# Changing a nanobody against an MPN domain-containing protein

The target was an MPN domain-containing protein from Chloroflexota: MSFQKTISDQILLPIKIQRRLLAELINHSLEDDPNESCGLLLGTGDDADELHRMSNIADKPISRFTMDSDELLKAQEKVNKTKREFVAIYHSHTFTQGYPSKTDIKNAVAVASIATRHVIVSLVEKTRPVVRAFSINGDSVVTELVIETDGEPYRASD

The starting nanobody, numbered sequentially along its chain, was: EVQLLESGGGEVQPGGSLRLSCAASGFDFRISTMSWYRQAPGKQREWVSVIVSFGYTDYAESVKGRFTISRDNAKNTLYLQMSSLRAEDTAVYYCAKARGFFFPFDEEDYDYWGQGTLVTVKP

Structure prediction before any mutation:
């Protein structure tokens, strides 16, 4: 079993996440609040077609996330079987804004061979969740991505 | 039951080499993040090296270039190859399994630990 590496030059493209999936992303994050949510966006290239929730099994889940290794293995088998890939890894920030922390960046570098795109939901304002997306390559370079929903750019205020 | 059993410790002269092994059982070793830690007498336990299931490795600055972490998934065994050993490397060495998939930075994120193996570098 192997994990597919995503080439970092794709970080200059939009990430496509339909409104249905953005709603599920936000719902998962609100359900788990005050613990950080985490999971995967599955699909092909930059186009997500499924949200796969993961358990956050971190020792301090209010401020950290880590995924269960058996759940990740099952998700990898699923994308292999359906000829898809991990489009992005997502998690929430329950008490801070939606930019990746130093810890998030270090973790992203460690797993760049699986996915370079990361989606963060900020619940610092719980009535107005903010979703942001980033590419984080193996050199710790963070580039914000444009989220496209149903062919339109995403705007958090909407 | 998760079990981690270190071996390979011993006495060595400065400049010498040792290879530590950690036999793992009770979990899927292939997809686990594993680290080596060490504890010198009278000091706090400190991180030495990590290996993530996808091949990423990292090292504490004090051992970089001298120590190499590796794994053999077929044998469920973690290794630490130590070379150019110094008196300051004298410690009990522990292998540890991370709670989750990502590289944790705090020892509280490691949920299983071996009993340790003593490495003594003579003055």
């Amino acid at each position: 079993m192997s994990f597919q590496k995503t080439i970092s030059d794709q970080i200059l493209l939009p990430i496509k996440i339909q409104r249905r999936l953005l709603a599920e992303l936000i719902n998962h994050s609100l359900e788990d609040d005050p613990n950080e949510s985490c999971g995967l966006l599955l699909g092909t290239g930059d186009d997500a077609d499924e949200l796969h929730r993961m358990s956050n099994i971190a020792d301090k889940p209010i401020s950290r996330f880590t995924m269960d290794s058996d759940e990740l293995l099952k998700a990898q088998e699923k994308v292999n079987k359906t000829k898809r890939e991990f489009v992005a890894i997502y998690h929430s920030h329950t008490f801070t804004q939606g930019y990746p922390s130093k810890t998030d960046i270090k973790n992203a570098v460690a797993v760049a061979s699986i996915a370079t795109r990361h989606v963060i939901v900020s619940l610092v304002e719980k009535t107005r969740p903010v979703v942001r997306a980033f590419s984080i390559n193996g050199d710790s370079v963070v580039t914000e991505l444009v989220i496209e929903t149903d062919g339109e750019p995403y705007r958090a205020s909407d | 039951e998760v079990q981690l059993l270190e071996s390979g410790g011993g006495e060595v002269q400065p400049g010498g080499s040792l290879r530590l092994s950690c036999a793992a059982s009770g979990f899927d070793f292939r997809i686990s993040t594993m680290s080596w830690y060490r504890q010198a007498p009278g000091k706090q336990r400190e991180w030495v090296s990590v290996i993530v299931s996808f091949g990423y490795t990292d090292y504490a600055e004090s051992v970089k270039g001298r120590f190499t972490i590796s794994r053999d998934n077929a044998k469920n065994t973690l290794y630490l190859q130590m070379s150019s050993l110094r008196a300051e490397d004298t410690a009990v060495y522990y292998c540890a399994k991370a709670r989750g998939f990502f590289f944790p930075f705090d020892e509280e994120d490691y949920d299983y630990w071996g009993q340790g193996t003593l490495v003594t570098v003579k003055p």

All structures and binding effects described here were predicted by computer, and none was measured.

## Step 1: G100E

The change G100E put glutamate in place of a CDR3 glycine that only grazed target I57, T66, M67 and S69. The variant ranked lower, so the starting design remained the parent. No reliable binding pose emerged, leaving no new contacts to interpret. Possibly the loop needed glycine's small size or backbone freedom.

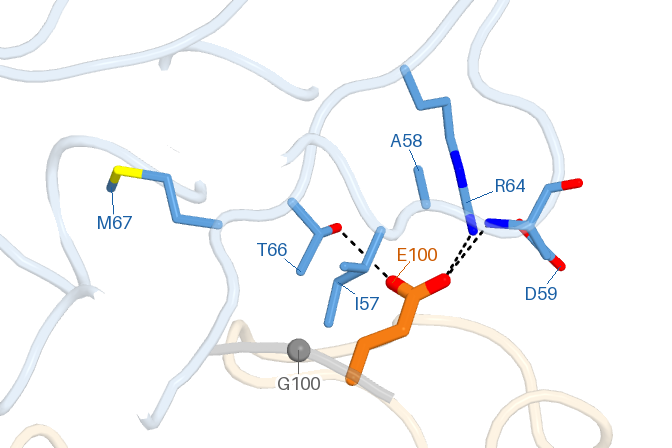
G100E is shown with the old residue in gray, the new one in orange, and target I57, D59, T66 and M67 in blue. These views use one predicted model apiece and draw its polar contacts as dashes; the discussion ignores those that don't recur across predictions.

## Step 2: R99K and F101V

Two CDR3 changes came together, R99K and F101V. Binder R99 had rested against target I57 and formed a salt bridge with D59. Binder F101 had touched target L72 and V111, with backbone hydrogen bonds to T66 and M67. The modelled interaction got much stronger, and this variant became the parent.

K99 kept the salt bridge, while V101 kept the hydrogen bonds and lay against target M67, S69 and L72. Elsewhere, binder V52 met target A110, and target K106 gained a hydrogen bond from binder Y56 and a salt bridge from D58. Smaller side chains may have let the loops settle more closely, but neither change could be credited alone.

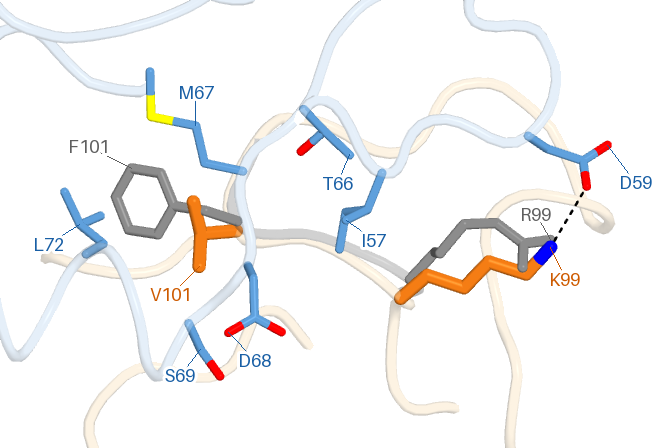
R99K and F101V are shown near target I57, D59, T66, M67, S69 and L72.

## Step 3: F105Y

F105Y added a hydroxyl to a CDR3 ring that lay against T103, K106 and N107 on a target helix. This design ranked far lower than the parent and was set aside. The tyrosine retained only K106, while binder V52 and F103 lost target A110 and binder Y56 lost its hydrogen bond. The hydroxyl may have fitted poorly, shifting the ring and its neighbours.

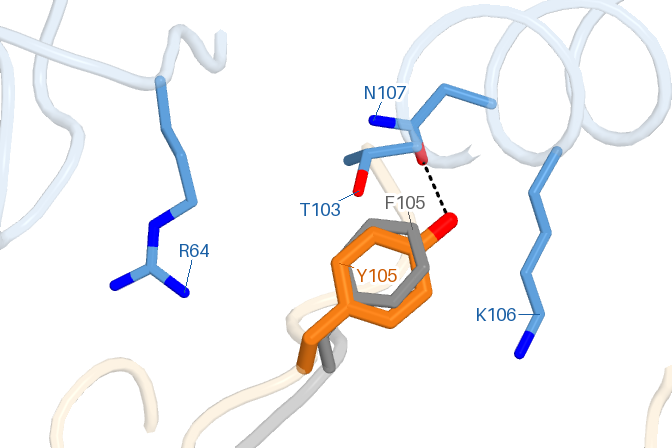
F105Y is shown beside target R64, T103, K106 and N107.

## Step 4: F105D

F105D replaced the same ring, which touched target T103, K106 and N107, with a short acidic side chain. The modelled interaction got weaker, and the parent stayed. Aspartate left the helix for a salt bridge with target R64, while binder D106 lost its own bridge to that arginine. The design seemingly gave up ring packing just to exchange one charge pair for another.

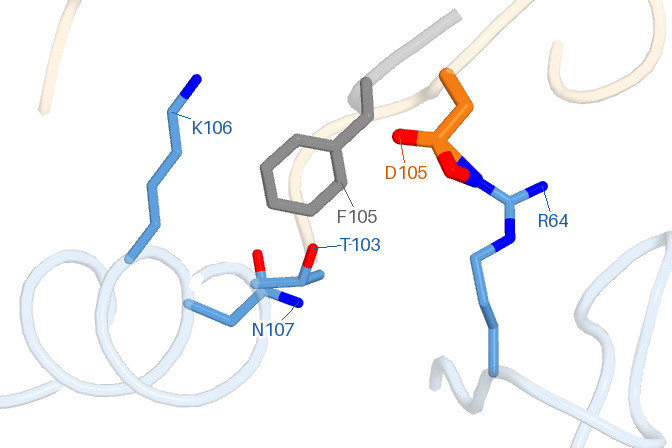
F105D is shown with target R64, T103, K106 and N107.

## Step 5: F105E

With F105E, a longer acid replaced the ring beside target T103, K106 and N107. It ranked lower and was dropped. Glutamate formed a hydrogen bond with target T103 and a salt bridge with R64, but binder D106 again lost its bridge. These polar contacts apparently could not make up for the ring's broad nonpolar surface.

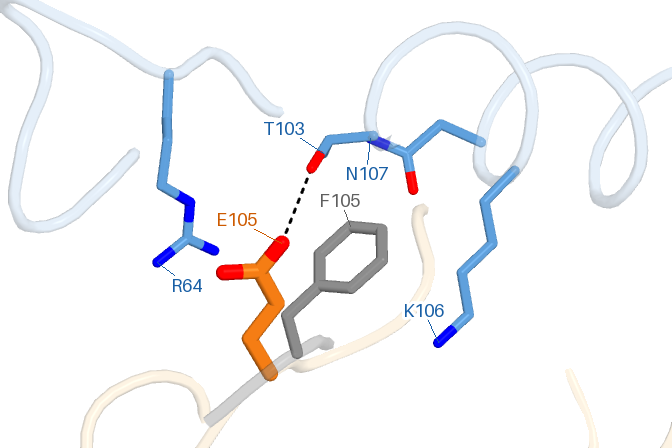
F105E is shown among target R64, T103, K106 and N107.

## Step 6: F102K

The CDR3 change F102K replaced a ring nestled among target F65, T66, M67, I89, N107 and V111, at a position with a backbone hydrogen bond to T66. The modelled interaction became much weaker, so phenylalanine stayed. The variant could not be placed on the target with confidence. Burying lysine's charge in this largely hydrophobic pocket would probably have been costly.

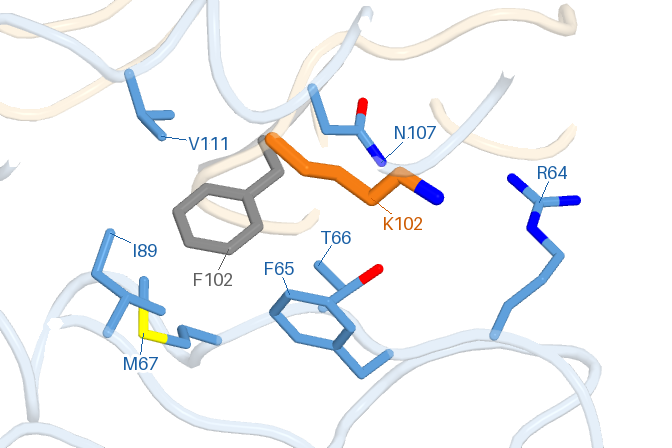
F102K is shown near target F65, T66, M67, I89, N107 and V111.

## Step 7: F103W

F103W enlarged a CDR3 residue that touched target K106 and A110 and made a backbone hydrogen bond to N107. Ranking far lower, the variant was discarded. Tryptophan kept K106 and the hydrogen bond but lost A110, and binder Y56 and D58 lost their polar links to target K106. The double ring was probably too bulky to sit closely against this helix.

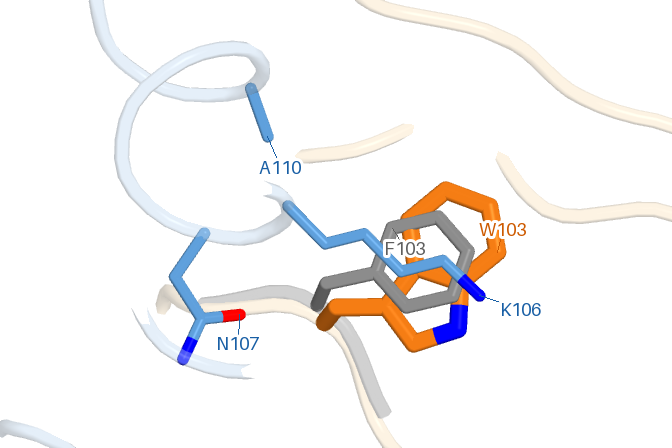
F103W is shown beside target K106, N107 and A110.

## Step 8: G100A

G100A added just a methyl group to the CDR3 glycine, which lightly brushed target I57, T66 and M67 in the parent. The result was a much weaker modelled interaction, and glycine was retained. No dependable pose was found. Since both alanine and glutamate did poorly, the likely problem was limited room or a backbone shape that favoured glycine, rather than charge alone.

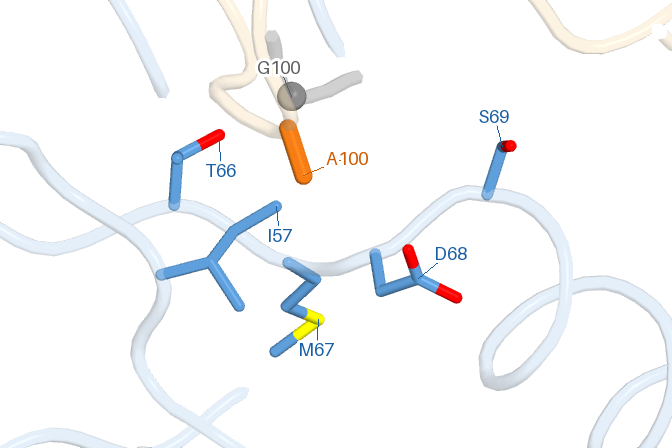
G100A is laid onto the parent's pose near target I57, T66, M67 and S69.

## Step 9: F54I

In CDR2, F54I exchanged a ring touching target L72 and I114 for a branched hydrophobic side chain. The design ranked far lower and was not kept. Its placement was too uncertain for contacts to explain the drop, although the ring's shape or reach may have mattered beyond its hydrophobicity.

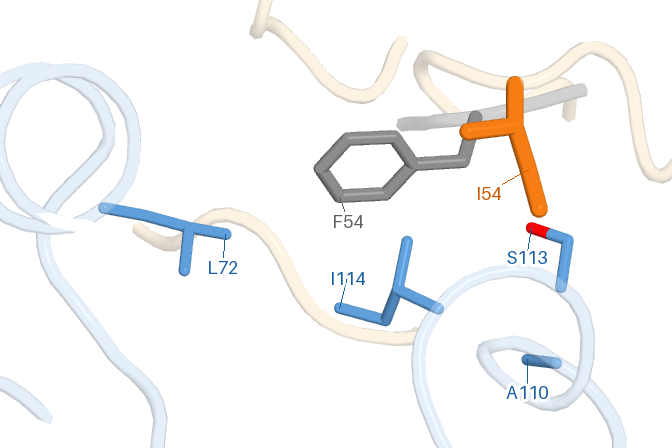
F54I is laid onto the parent's pose near target L72, A110, S113 and I114.

## Step 10: F103Y

F103Y added a hydroxyl to the CDR3 residue that contacted target K106 and A110 and had a backbone hydrogen bond to N107. The modelled interaction got stronger, and F103Y joined R99K and F101V in the parent.

Tyrosine preserved those contacts and also pressed against target N107. Binder F105 gave up that asparagine, and binder Y56 lost its hydrogen bond to target K106. No new hydrogen bond appeared for the hydroxyl, so the benefit may have come from a closer fit of the ring along the helix.

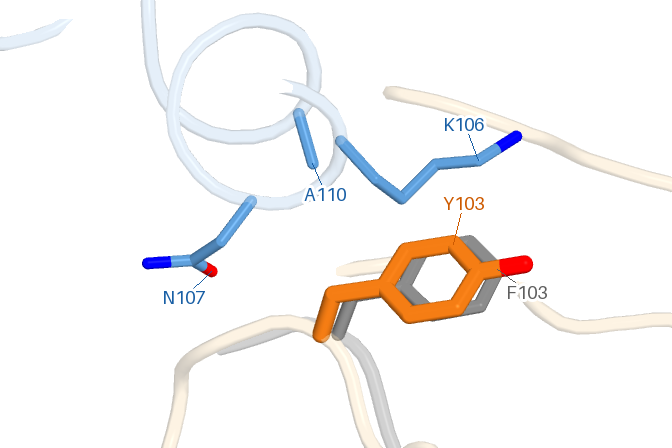
F103Y is shown with target K106, N107 and A110.

## Step 11: Y56N

Y56N put a small amide in place of the CDR2 ring covering target V109 and A110. The variant ranked far below the parent, which was retained. Asparagine reached only A110, binder D106 lost its bridge to target R64, and binder E108 and D109 came close to the likewise negative target D59. Reduced packing and charge repulsion may both have contributed.

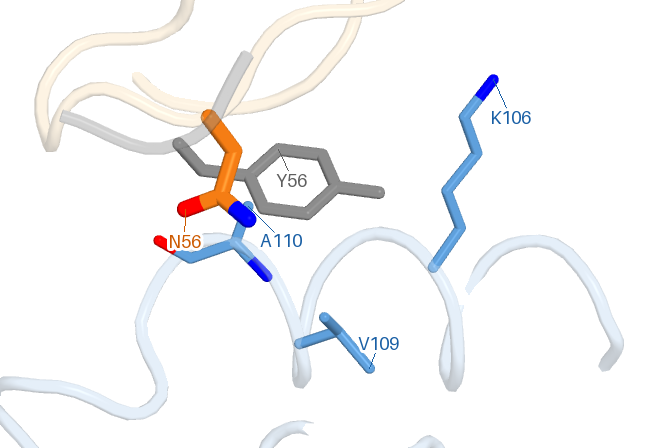
Y56N is shown near target K106, V109 and A110.

## Step 12: Y56V

Y56V offered target V109 and A110 a small hydrophobic side chain instead of the tyrosine they had touched. The modelled interaction got much weaker, and the change was dropped. No trustworthy pose was available. Taken with asparagine, the result suggested that this position needed the reach of a large side chain.

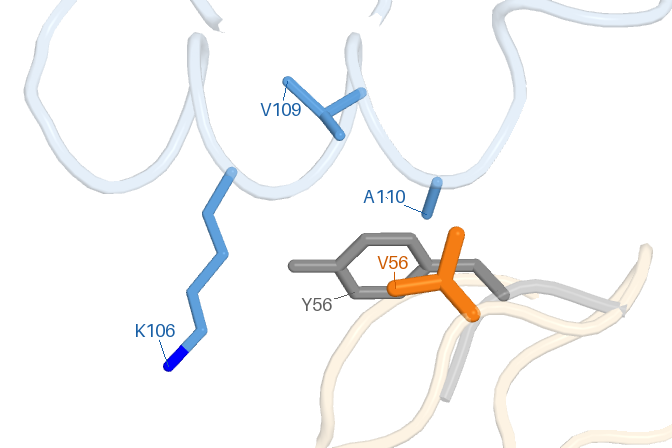
Y56V is shown beside target K106, V109 and A110.

## Step 13: Y56D and F105S

Y56D and F105S removed two binder rings at once. Y56 had touched target V109 and A110, while F105 had touched target R64, T103 and K106. The pair ranked far lower, and neither was carried forward.

D56 retained only target A110, and S105 made just a hydrogen bond to target R64. Binder D109 took over the R64 salt bridge from binder D106, but along with E108 it also approached the negative target D59. Lost aromatic surface was a plausible cause, though the two changes' effects could not be separated.

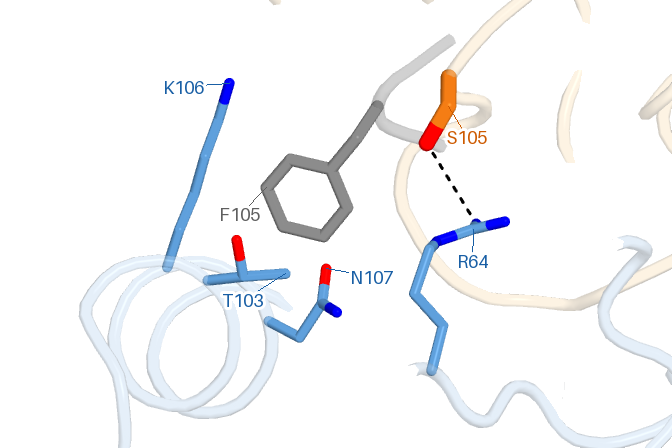
F105S is shown with target R64, T103, K106 and N107.

## Step 14: E108S

E108S removed a negative charge from a CDR3 residue lying against target D59. The ranking was essentially unchanged, and the parent kept its glutamate. Serine still touched D59, and binder D109 gained a salt bridge with target R64. Neither length nor charge seemed to matter much in this exchange.

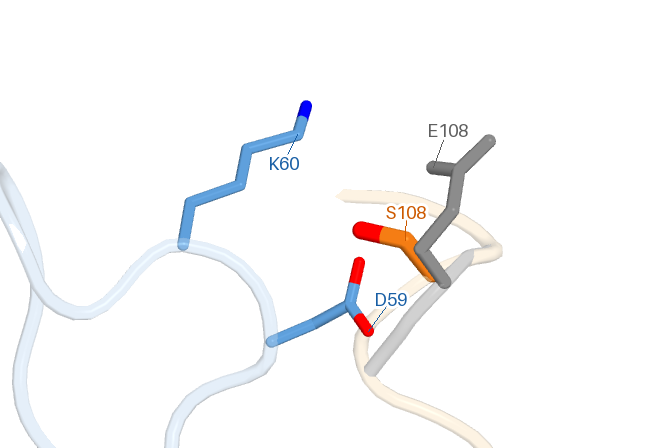
E108S is shown near target D59 and K60.

## Step 15: Y103H

Y103H introduced a smaller, more polar ring where tyrosine had touched target K106, N107 and A110 and made a backbone hydrogen bond to N107. A much weaker modelled interaction followed, so tyrosine stayed. Histidine held only K106. Binder D58 also lost its salt bridge, and binder F102 its backbone hydrogen bond to target T66. With tryptophan also disfavoured, the site appeared to suit a single six-membered ring.

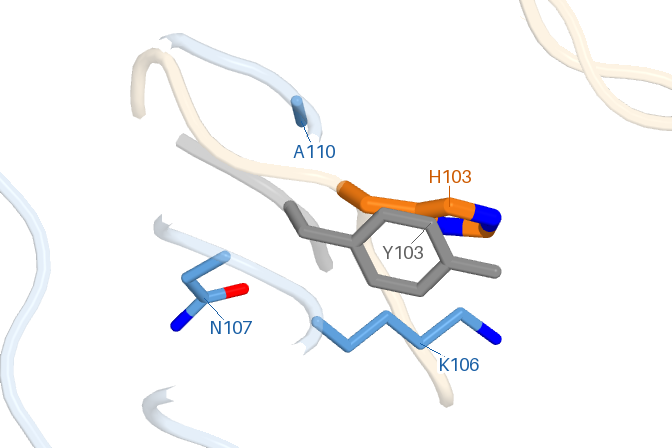
Y103H is shown among target K106, N107 and A110.

## Step 16: S53L

S53L replaced a CDR2 serine that had no consistent contact with the target. This variant ranked higher and became the parent. Leucine reached target V111 and I114, although binder F54 lost target L72 and I114, and binder V101 also lost L72. Covering this hydrophobic patch from position 53 apparently outweighed those losses.

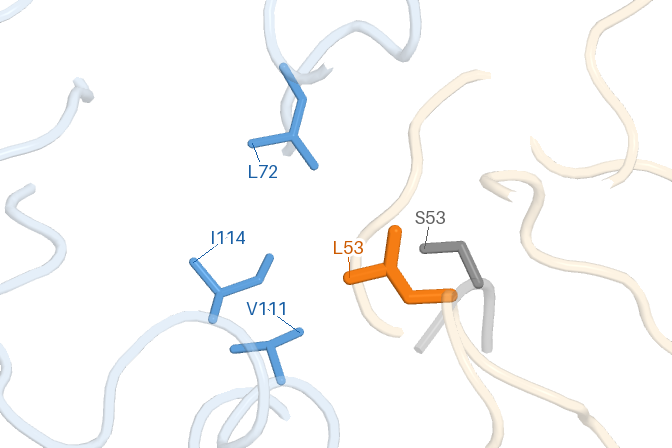
S53L is shown beside target L72, V111 and I114.

## Step 17: F105Y

F105Y was made again, now in a parent carrying Y103 and L53, where binder F105 touched target R64, T103 and K106. The modelled interaction got much weaker, and the parent stood. Tyrosine once more retained only K106. Despite gains elsewhere, binder V52, L53 and D58 lost target A110, V111 and K106, respectively. Similar results in two backgrounds suggested that the hydroxyl itself was poorly tolerated here.

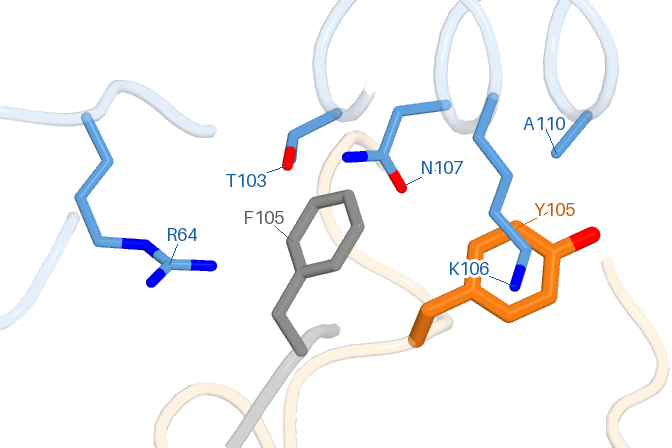
F105Y is shown near target R64, T103, K106, N107 and A110.

## What the predictions favoured

The best design carried R99K, F101V, F103Y and S53L, and ranked far higher than the start: EVQLLESGGGEVQPGGSLRLSCAASGFDFRISTMSWYRQAPGKQREWVSVIVLFGYTDYAESVKGRFTISRDNAKNTLYLQMSSLRAEDTAVYYCAKAKGVFYPFDEEDYDYWGQGTLVTVKP

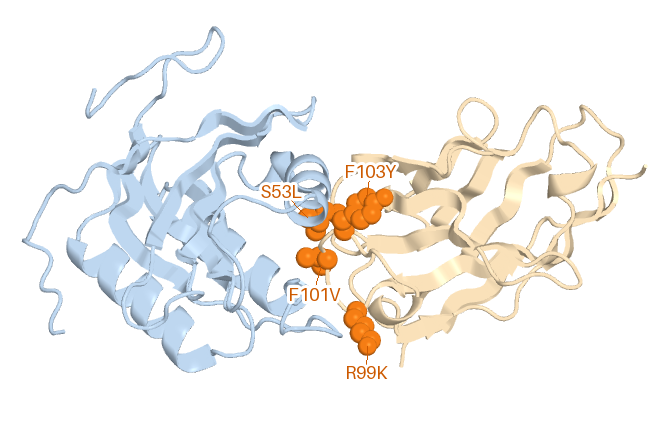
The final complex is shown with the target in pale blue, the binder in pale orange, and the changed side chains as orange spheres.

The predictions favoured an interface centred on CDR3. Binder F102 filled the pocket lined by target F65, M67, I89, V111 and I114, while binder V101 made backbone hydrogen bonds to target T66 and M67. Along the target helix bearing K106, binder position 103 did best with tyrosine and position 105 with phenylalanine. CDR2 extended the nonpolar surface, with V52, L53 and Y56 covering target V109, A110, V111 and I114.

Complementary charges surrounded this core. Binder D58 paired with target K106, binder K99 with target D59, and binder D106 with target K60 and R64.

In the binder, the predictions argued against adding a side chain at G100, putting a charge at F102, using tryptophan or histidine at 103, or making position 105 more polar. They also favoured keeping the rings at 56 and 54, although the final contacts did not explain the role of F54. Overall, this target was predicted to prefer closely fitted hydrophobic and aromatic side chains, with salt bridges supporting that packing rather than replacing it.